# Side-chain replacements in a minibinder against a tRNA deaminase

A phenylalanine on a helix of the target, tRNA(adenine(34)) deaminase from Helotiales, lay where aromatic and acidic side chains of a 65-residue minibinder converged. Around it ran a largely hydrophobic helical surface bordered by loops.

Target sequence: MTSPVVTWPEDAASMSEGERDVHVRFMREALVMAELALKTNEVPVGCVFVHDGKVIGRGMNATNASHNGTRHAEFIAISEILSSSTPKHHPSILQKCDLYVTIEPCIMCASLLRQFGVRKVWFGGGNERFGGTGGVLDIHLSNGRELGDKGEQRRIESDYEVSGGWLREEAIVFLRRFYVSGNEKAPEPKKEKKERVLKLDVEPVVKRAKVDG

Starting binder sequence: MTEAERKLYARLTPAQREVFHSDEMQLFKDLGMSARVVELFIKMDLAFDTDPEEYKRLGRELRKQ

Predicted starting complex, target first:
Amino acid sequence: MTSPVVTWPEDAASMSEGERDVHVRFMREALVMAELALKTNEVPVGCVFVHDGKVIGRGMNATNASHNGTRHAEFIAISEILSSSTPKHHPSILQKCDLYVTIEPCIMCASLLRQFGVRKVWFGGGNERFGGTGGVLDIHLSNGRELGDKGEQRRIESDYEVSGGWLREEAIVFLRRFYVSGNEKAPEPKKEKKERVLKLDVEPVVKRAKVDG
Amino acid sequence: MTEAERKLYARLTPAQREVFHSDEMQLFKDLGMSARVVELFIKMDLAFDTDPEEYKRLGRELRKQ
């Protein structure tokens, strides 16, 4: 049983096949972490941080197991890189890392990534309810302080790039499976999970040039 | 613990104090994250599932940091 369909965003068309394959490979490593989260009754979000072509940190959602809502995949991976890995990394290494995450970072995680100066975020599915890199706010592009000569938002040095839609359908399938079966595996209050079970057959998220104010 | 962190801690609820002491928040405080940013993260975490308008308001405040 093979799944030959590979999805990627339209901006990938300017990349060579080899470049696309690299990003697909790292997104598949993030999906492995999302699958582990699913198997442990966590919301199936996974991520990896990549430095110089190598994964240096991994995370999966852990809010149920830890009883701590700050245990999003991105938080877990950064903690691994900075405290648990052998050898420990100095925080400045994150400025040279790309993040691959199966679902667009929430606003809180997008701000954490900015605090550490992460270079670029590659994501699968958009996060229309809480997304911080295009879905709800644009934490990655603007601190609200500078516009270009034509009114466009200018890239500030602490901003980071994002690219969404990488293996989007696979990421969304994991979310659908979790919410369809989550009551049987993790008897959590249903009202919270109902907010996340939705129509996930949408096109890749296109970055919007909106100013929140 | 800095003076700002002590003042923050004193006004937190028990649930917020648990997040304040999490391994992630302790690491970020040790790495120099300001007490205000820590406060916003704690509040956003608790608002995430229950108060989407407060979560967004806190996110706009966090963007200013």
């Amino acid at each position: 049983m093979t799944s030959p369909v590979v999805t990627w965003p339209e901006d990938a068309a300017s990349m060579s096949e080899g470049e696309r394959d690299v990003h697909v490979r790292f997104m598949r490593e993030a999906l492995v972490m999302a699958e582990l989260a699913l198997k442990t009754n966590e919301v199936p979000v996974g991520c990896v941080f990549v430095h110089d072509g190598k994964v240096i940190g991994r995370g999966m959602n852990a809010t149920n197991a830890s009883h701590n809502g700050t245990r999003h995949a991105e938080f877990i991976a950064i903690s691994e890189i900075l405290s648990s890995s052998t050898p420990k990394h100095h925080p400045s290494i994150l400025q040279k890392c790309d993040l691959y995450v199966t679902i667009e970072p929430c606003i809180m995680c997008a701000s954490l990534l900015r605090q550490f100066g992460v270079r670029k975020v590659w994501f699968g599915g958009g996060n229309e309810r809480f997304g911080g890199t295009g879905g709800v706010l644009d934490i990655h592009l603007s601190n609200g302080r500078e516009l270009g000569d034509k009114g466009e938002q200018r890239r500030i040095e602490s901003d980071y790039e994002v690219s969404g839609g990488w293996l989007r359908e696979e990421a969304i399938v994991f979310l659908r499976r979790f919410y369809v079966s989550g009551n049987e595996k993790a008897p959590e209050p249903k009202k919270e999970k109902k907010e996340r079970v939705l129509k996930l057959d949408v096109e890749p998220v296109v970055k919007r040039a909106k100013v929140d104010g | 613990m800095t003076e700002a962190e002590r003042k923050l801690y004193a006004r937190l609820t028990p649930a917020q104090r648990e997040v304040f002491h999490s391994d992630e928040m302790q690491l970020f405080k040790d790495l120099g994250m300001s007490a205000r940013v820590v406060e916003l993260f704690i509040k956003m975490d608790l608002a995430f599932d229950t108060d989407p308008e407060e979560y967004k308001r806190l996110g706009r405040e966090l963007r200013k940091q």

All structures and effects were computed by comparing predicted complexes, and none was measured. Each candidate was made from the parent, the best design up to that point. Residues cited with numbers up to 65 are the binder's, and all higher numbers, including that phenylalanine, F75, are the target's.

## D23P

Adding D23P to the binder was predicted to tighten binding. Neither aspartate nor proline at this helix 3 position made steady contact with the target, although binder F48 gained a contact with target L198. Proline may have favored a useful backbone shape, but the contacts left the cause unclear. The candidate became the parent.

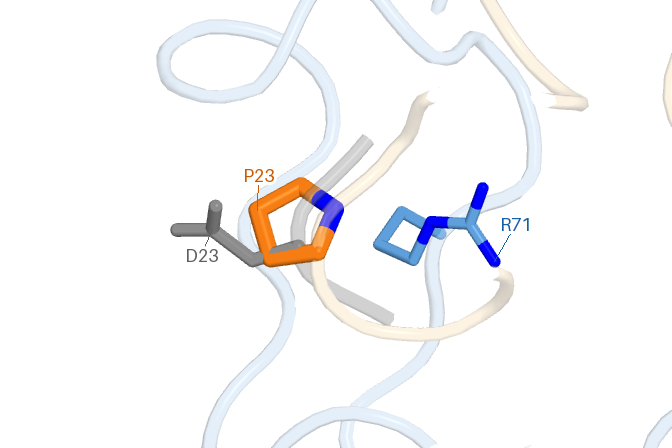
D23P is shown near target R71, with the old side chain gray, the new one orange and the target's residues blue. Throughout, dashed lines are the polar contacts of just the one model drawn; only those that persist from model to model count as bonds in the text.

## Y55W

Modelled binding after Y55W was weaker. The helix 5 tyrosine had hydrogen-bonded to the backbone of target I107 and M108 while resting against both residues and F130. Tryptophan touched C106, I107 and F130 but made neither bond, suggesting that a larger ring could not substitute for the hydroxyl. Y55 stayed.

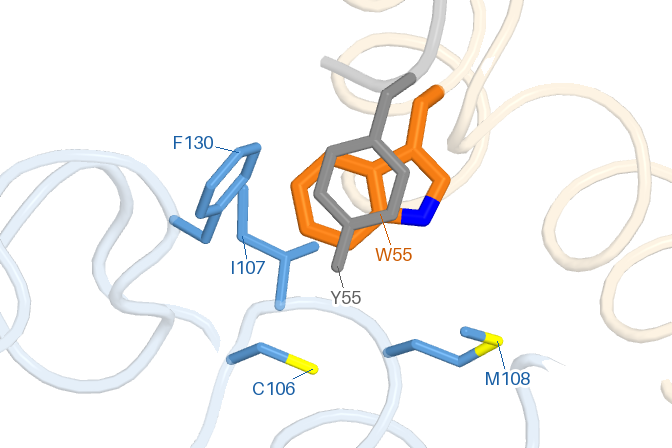
Y55W is shown with target C106, I107, M108 and F130.

## F41V

In terms of predicted binding, F41V was a large step backward from the parent. From helix 4, phenylalanine had spanned target F75, M108, S111, L112 and Q115, whereas valine only grazed T70 and M108. Binder M33 gained L112, but E24 lost F75 and V37 lost Q115. The short side chain probably left this hydrophobic surface underfilled, and F41 was retained.

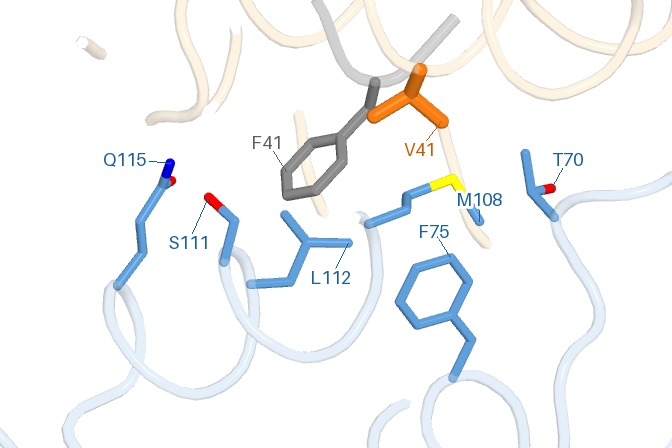
F41V is shown with target T70, F75, M108, S111, L112 and Q115.

## L31R

In silico, L31R left affinity about the same. Leucine in helix 3 had touched target P91 and F116, and arginine kept only P91. Binder L27 gained target L82 while F48 lost L198, so gains and losses may have balanced. The parent was unchanged.

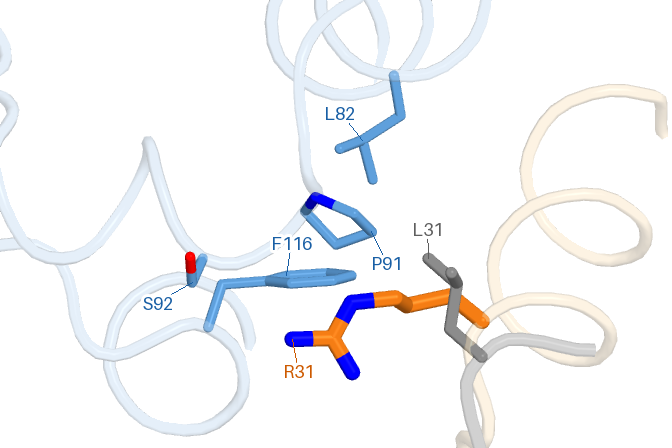
L31R is shown with target L82, P91, S92 and F116.

## V37N+K64T

Carrying V37N+K64T, the modelled complex appeared far less stable than the parent. Valine in helix 4 had rested against target Q115, which asparagine scarcely reached. In helix 5, threonine traded lysine's glancing contacts with target N143 and R145 for a hydrogen bond to E157, while binder R63 lost I139. The cost could not be assigned to either replacement alone, and both were dropped.

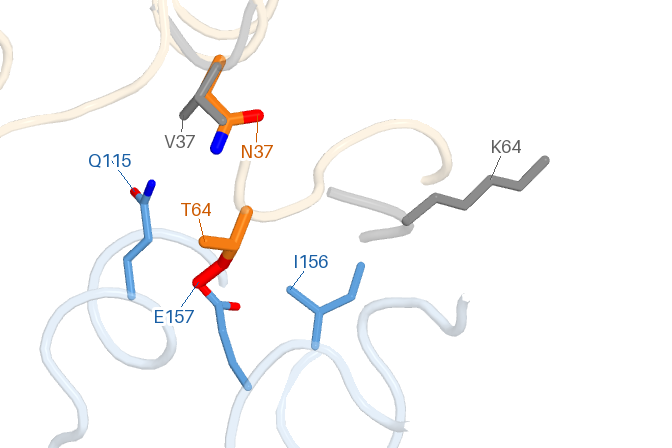
V37N+K64T is shown with target Q115, I156 and E157, the old binder superimposed on the new pose.

## L31N

Once L31N was introduced, the design became a tighter binder in the prediction. Asparagine preserved leucine's contacts with target P91 and F116. As with arginine, binder L27 gained L82 and F48 lost L198. Keeping F116 may therefore explain why asparagine fared better than arginine, although its advantage over leucine was less clear. L31N was carried forward.

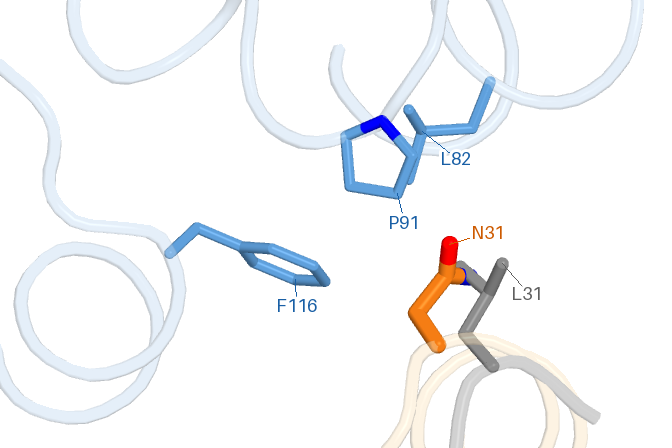
L31N is shown with target L82, P91 and F116.

## M33Y

Adding M33Y was predicted to make binding much weaker. Methionine, in the loop between helices 3 and 4, had lain against target Q115 and F116. Tyrosine gained a hydrogen bond to the Q115 backbone but left F116. The binder shifted, separating its L27, V37 and F41 from target S79, Q115 and L112, respectively. The rigid ring probably fitted poorly where a flexible chain had sat, and it was not kept.

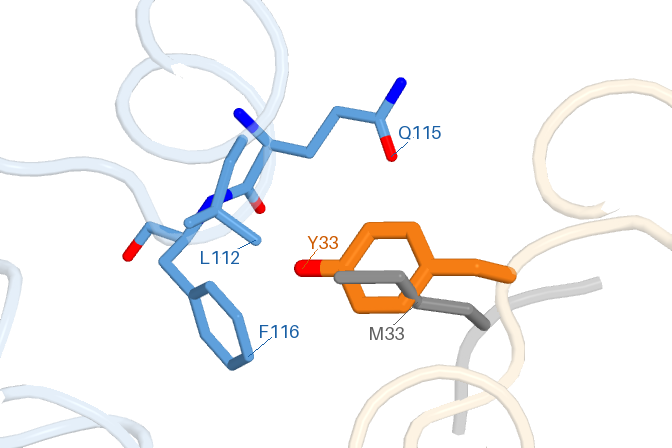
M33Y is shown with target L112, Q115 and F116.

## K56F

Computed binding after K56F was weaker. Lysine in helix 5 had touched target V136 and L137, whereas phenylalanine met I107, F130 and V136. Binder Y55 lost its hydrogen bond to the I107 backbone, and R63 its bond to the L141 backbone. The new hydrophobic contacts apparently did not repay this disturbance, so K56 remained.

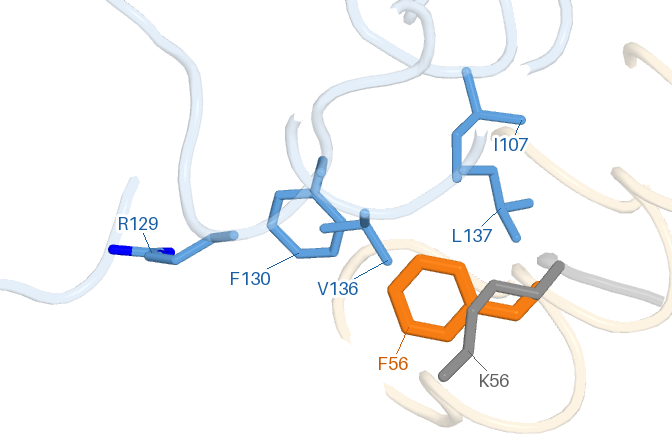
K56F is shown with target I107, R129, F130, V136 and L137.

## R60V+R63Q

For predicted binding, R60V+R63Q was a step backward from the parent. In helix 5, valine preserved the contact with target L137, while glutamine kept I139 and the hydrogen bond to the D138 backbone but lost the bond to L141. The binder moved, and its M33 lost F116, F41 lost Q115, and Y55 lost its bond to M108. These wider losses may have contributed, though neither replacement was isolated. The parent stood.

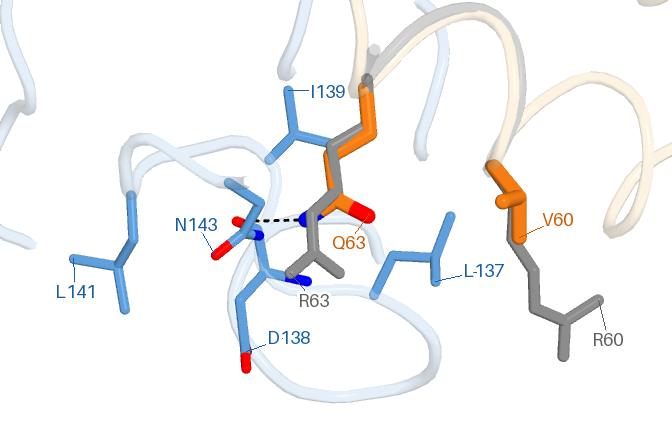
R60V+R63Q is shown with target L137, D138, I139 and L141, the old binder superimposed on the new pose.

## F28Y+F41I

In silico, F28Y+F41I lowered affinity sharply. Tyrosine in helix 3 kept the contacts with target F75 and L112, adding F116 and a hydrogen bond to the F75 backbone. Isoleucine gave up the close fit against M108, S111, L112 and Q115, merely brushing T70 and M108. The resemblance to F41V pointed to position 41 as the likely cause, leaving the effect of F28Y unknown. Both were discarded.

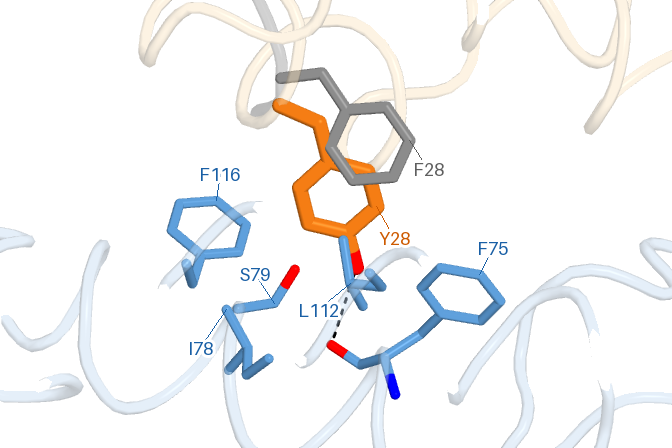
F28Y is shown with target F75, I78, S79, L112 and F116.

## R63N

With R63N, the modelled complex appeared about as stable as the parent. Asparagine lost arginine's hydrogen bonds to the backbone of target D138 and L141 but lay against R114, I139 and N143. Contacts along helix 3 also rearranged, with binder F28 gaining I78 and L82. Those hydrogen bonds thus seemed replaceable, but the parent kept R63.

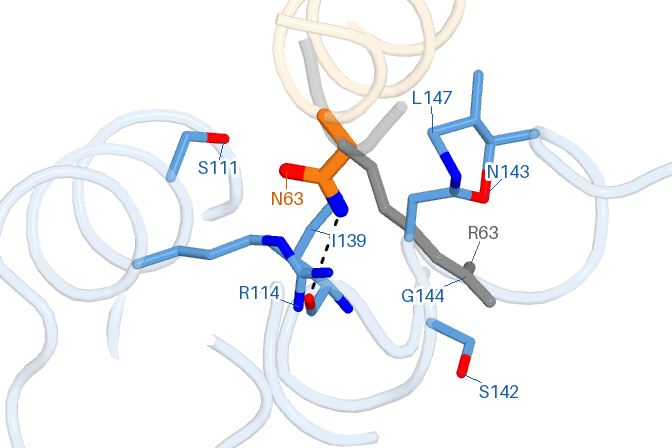
R63N is shown with target R114, I139, S142 and N143.

## M44R+L62Y

Once M44R+L62Y was introduced, the design was expected to bind far more weakly. Methionine in helix 4 had covered target I107 and M108, and leucine in helix 5 had touched S111. The candidate could not be placed reliably on the target, so its contacts were unknown. A charge on hydrophobic surface or crowding by tyrosine could have been responsible. Neither was retained.

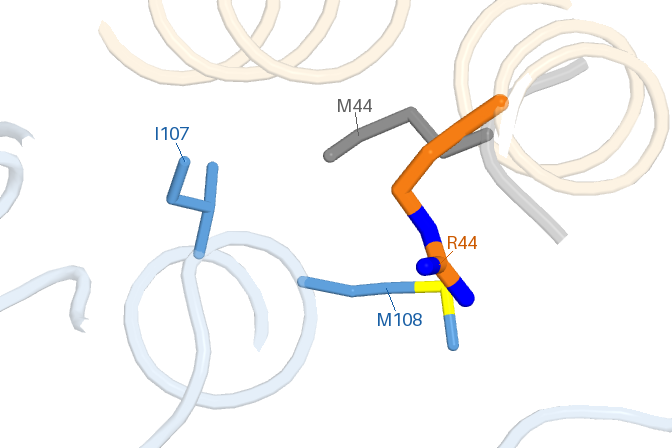
M44R is shown with target I107 and M108, the candidate superimposed on the parent's pose.

## G59V

Adding G59V was predicted to weaken binding. Glycine in helix 5 had made only marginal contact with target I107 and I139, and valine only skimmed L137. The binder shifted: its F28 gained I78, S79 and L82, but E24 lost F75, F41 lost Q115 and M44 lost I107. Glycine may have allowed a close approach that a branched side chain prevented, and it stayed.

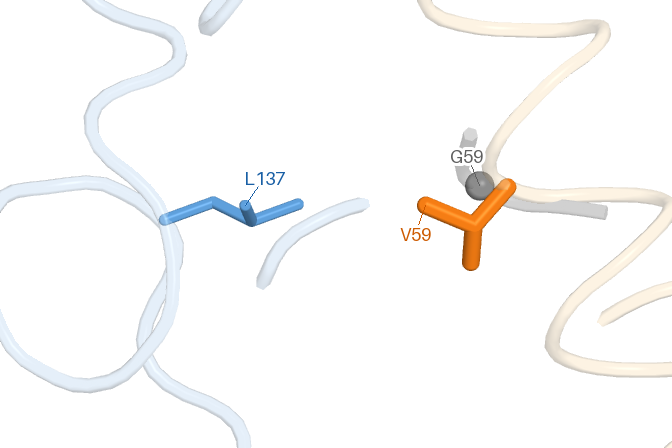
G59V is shown with target L137, the old binder superimposed on the new pose.

## F28L

Predicted binding after F28L was stronger. Phenylalanine had contacted target F75 and L112, whereas leucine settled against F116. A smaller side chain that was still hydrophobic may have seated helix 3 more comfortably, though the contacts alone did not explain the gain. This candidate became the parent.

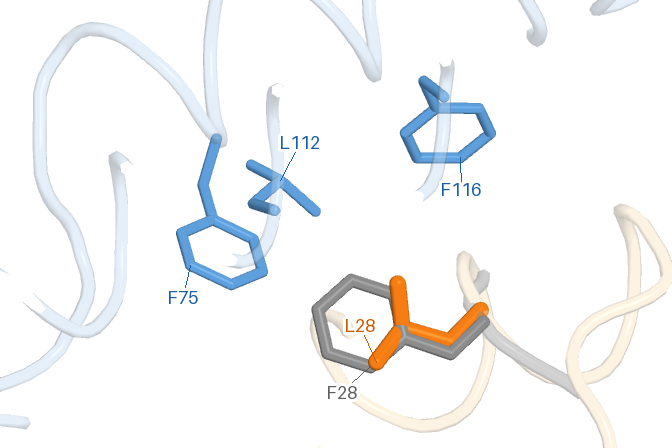
F28L is shown with target F75, L112 and F116.

## E24D+M33K

In terms of computed binding, E24D+M33K was an improvement over the parent. Aspartate in helix 3 kept the salt bridge to target R71 and the contact with F75, losing a hydrogen bond to N68. Lysine preserved methionine's contacts with Q115 and F116 and added a hydrogen bond to the Q115 backbone. Its flexibility may have allowed it to make the bond seen with tyrosine without surrendering F116. Neither replacement could be credited alone, and both were carried forward.

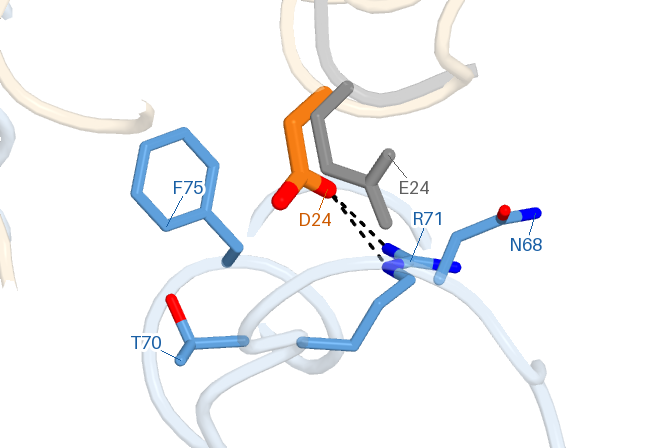
E24D is shown with target N68, T70, R71 and F75.

## L28G

In silico, L28G greatly lowered affinity. Leucine had rested against target F116, and with glycine no dependable arrangement of the complex emerged. Removing the side chain probably sacrificed hydrophobic contact and may also have loosened helix 3. L28 was kept.

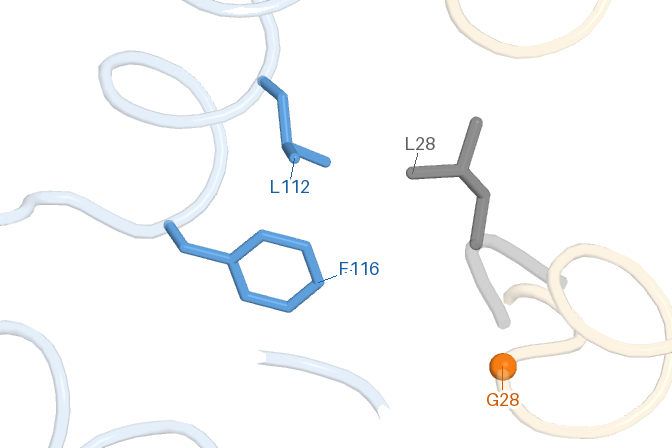
L28G is shown with target L112 and F116, the candidate superimposed on the parent's pose.

## K33N+R63E

Carrying K33N+R63E, the predicted complex appeared much less stable than the parent. Asparagine hydrogen-bonded to target Q115 but lacked lysine's backbone bond and its fit along Q115 and F116. Glutamate kept only I139, losing R114, N143 and the bonds to the D138 and L141 backbone. Binder L28 also lost F116, and L27 and N31 lost L82. Shorter reach at 33 or a negative charge near target D138 may have contributed. The pair was rejected.

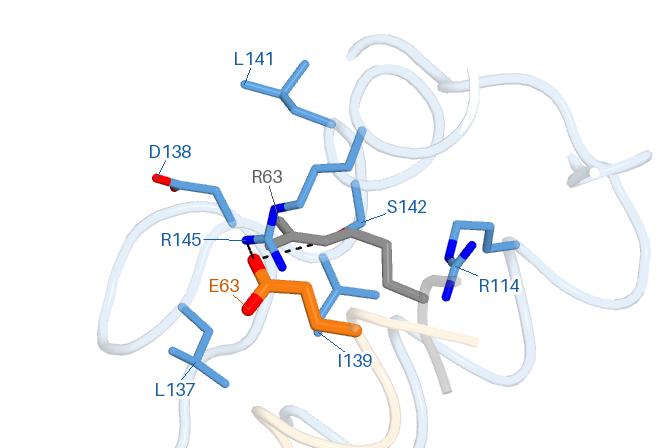
R63E is shown with target R114, D138, I139 and L141.

## D23P+E24D+F28L+L31N+M33K

The best design overall combined these five replacements and was predicted to bind far better than the start, with a confidently modelled interface.

Final binder sequence: MTEAERKLYARLTPAQREVFHSPDMQLLKDNGKSARVVELFIKMDLAFDTDPEEYKRLGRELRKQ

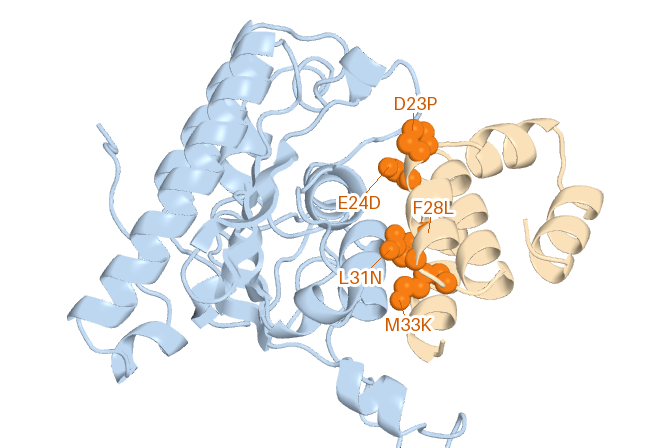
The final complex is shown with the target pale blue, the binder pale orange and the side chains that differ from the start as orange spheres.

## What the predictions favored

The predictions favored a hydrophobic center, with binder F41 spread across target F75, M108 and L112, M44 against I107 and M108, and Y55 hydrogen-bonded to the backbone of that same pair. Beside target F116, they preferred leucine at binder position 28 and the compact, polar asparagine at 31. Proline was favored at 23 despite making no steady contact.

Around this center, the preferred design paired an aspartate at 24, facing target R71, with a long, flexible lysine at 33, reaching Q115 and F116. Binder V37 touched Q115, and K56, R60 and R63 followed the target loop from V136 to N143, with asparagine tolerated at 63.

The predictions disfavored short branched residues at 41, glycine at 28, valine at 59, tryptophan at 55 and the aromatic rings tried at 33 and 56. V37N+K64T, R60V+R63Q, M44R+L62Y and K33N+R63E were disfavored as pairs, with their individual effects unresolved. A new hydrogen bond or a larger ring was seldom enough when established contacts were lost along with it.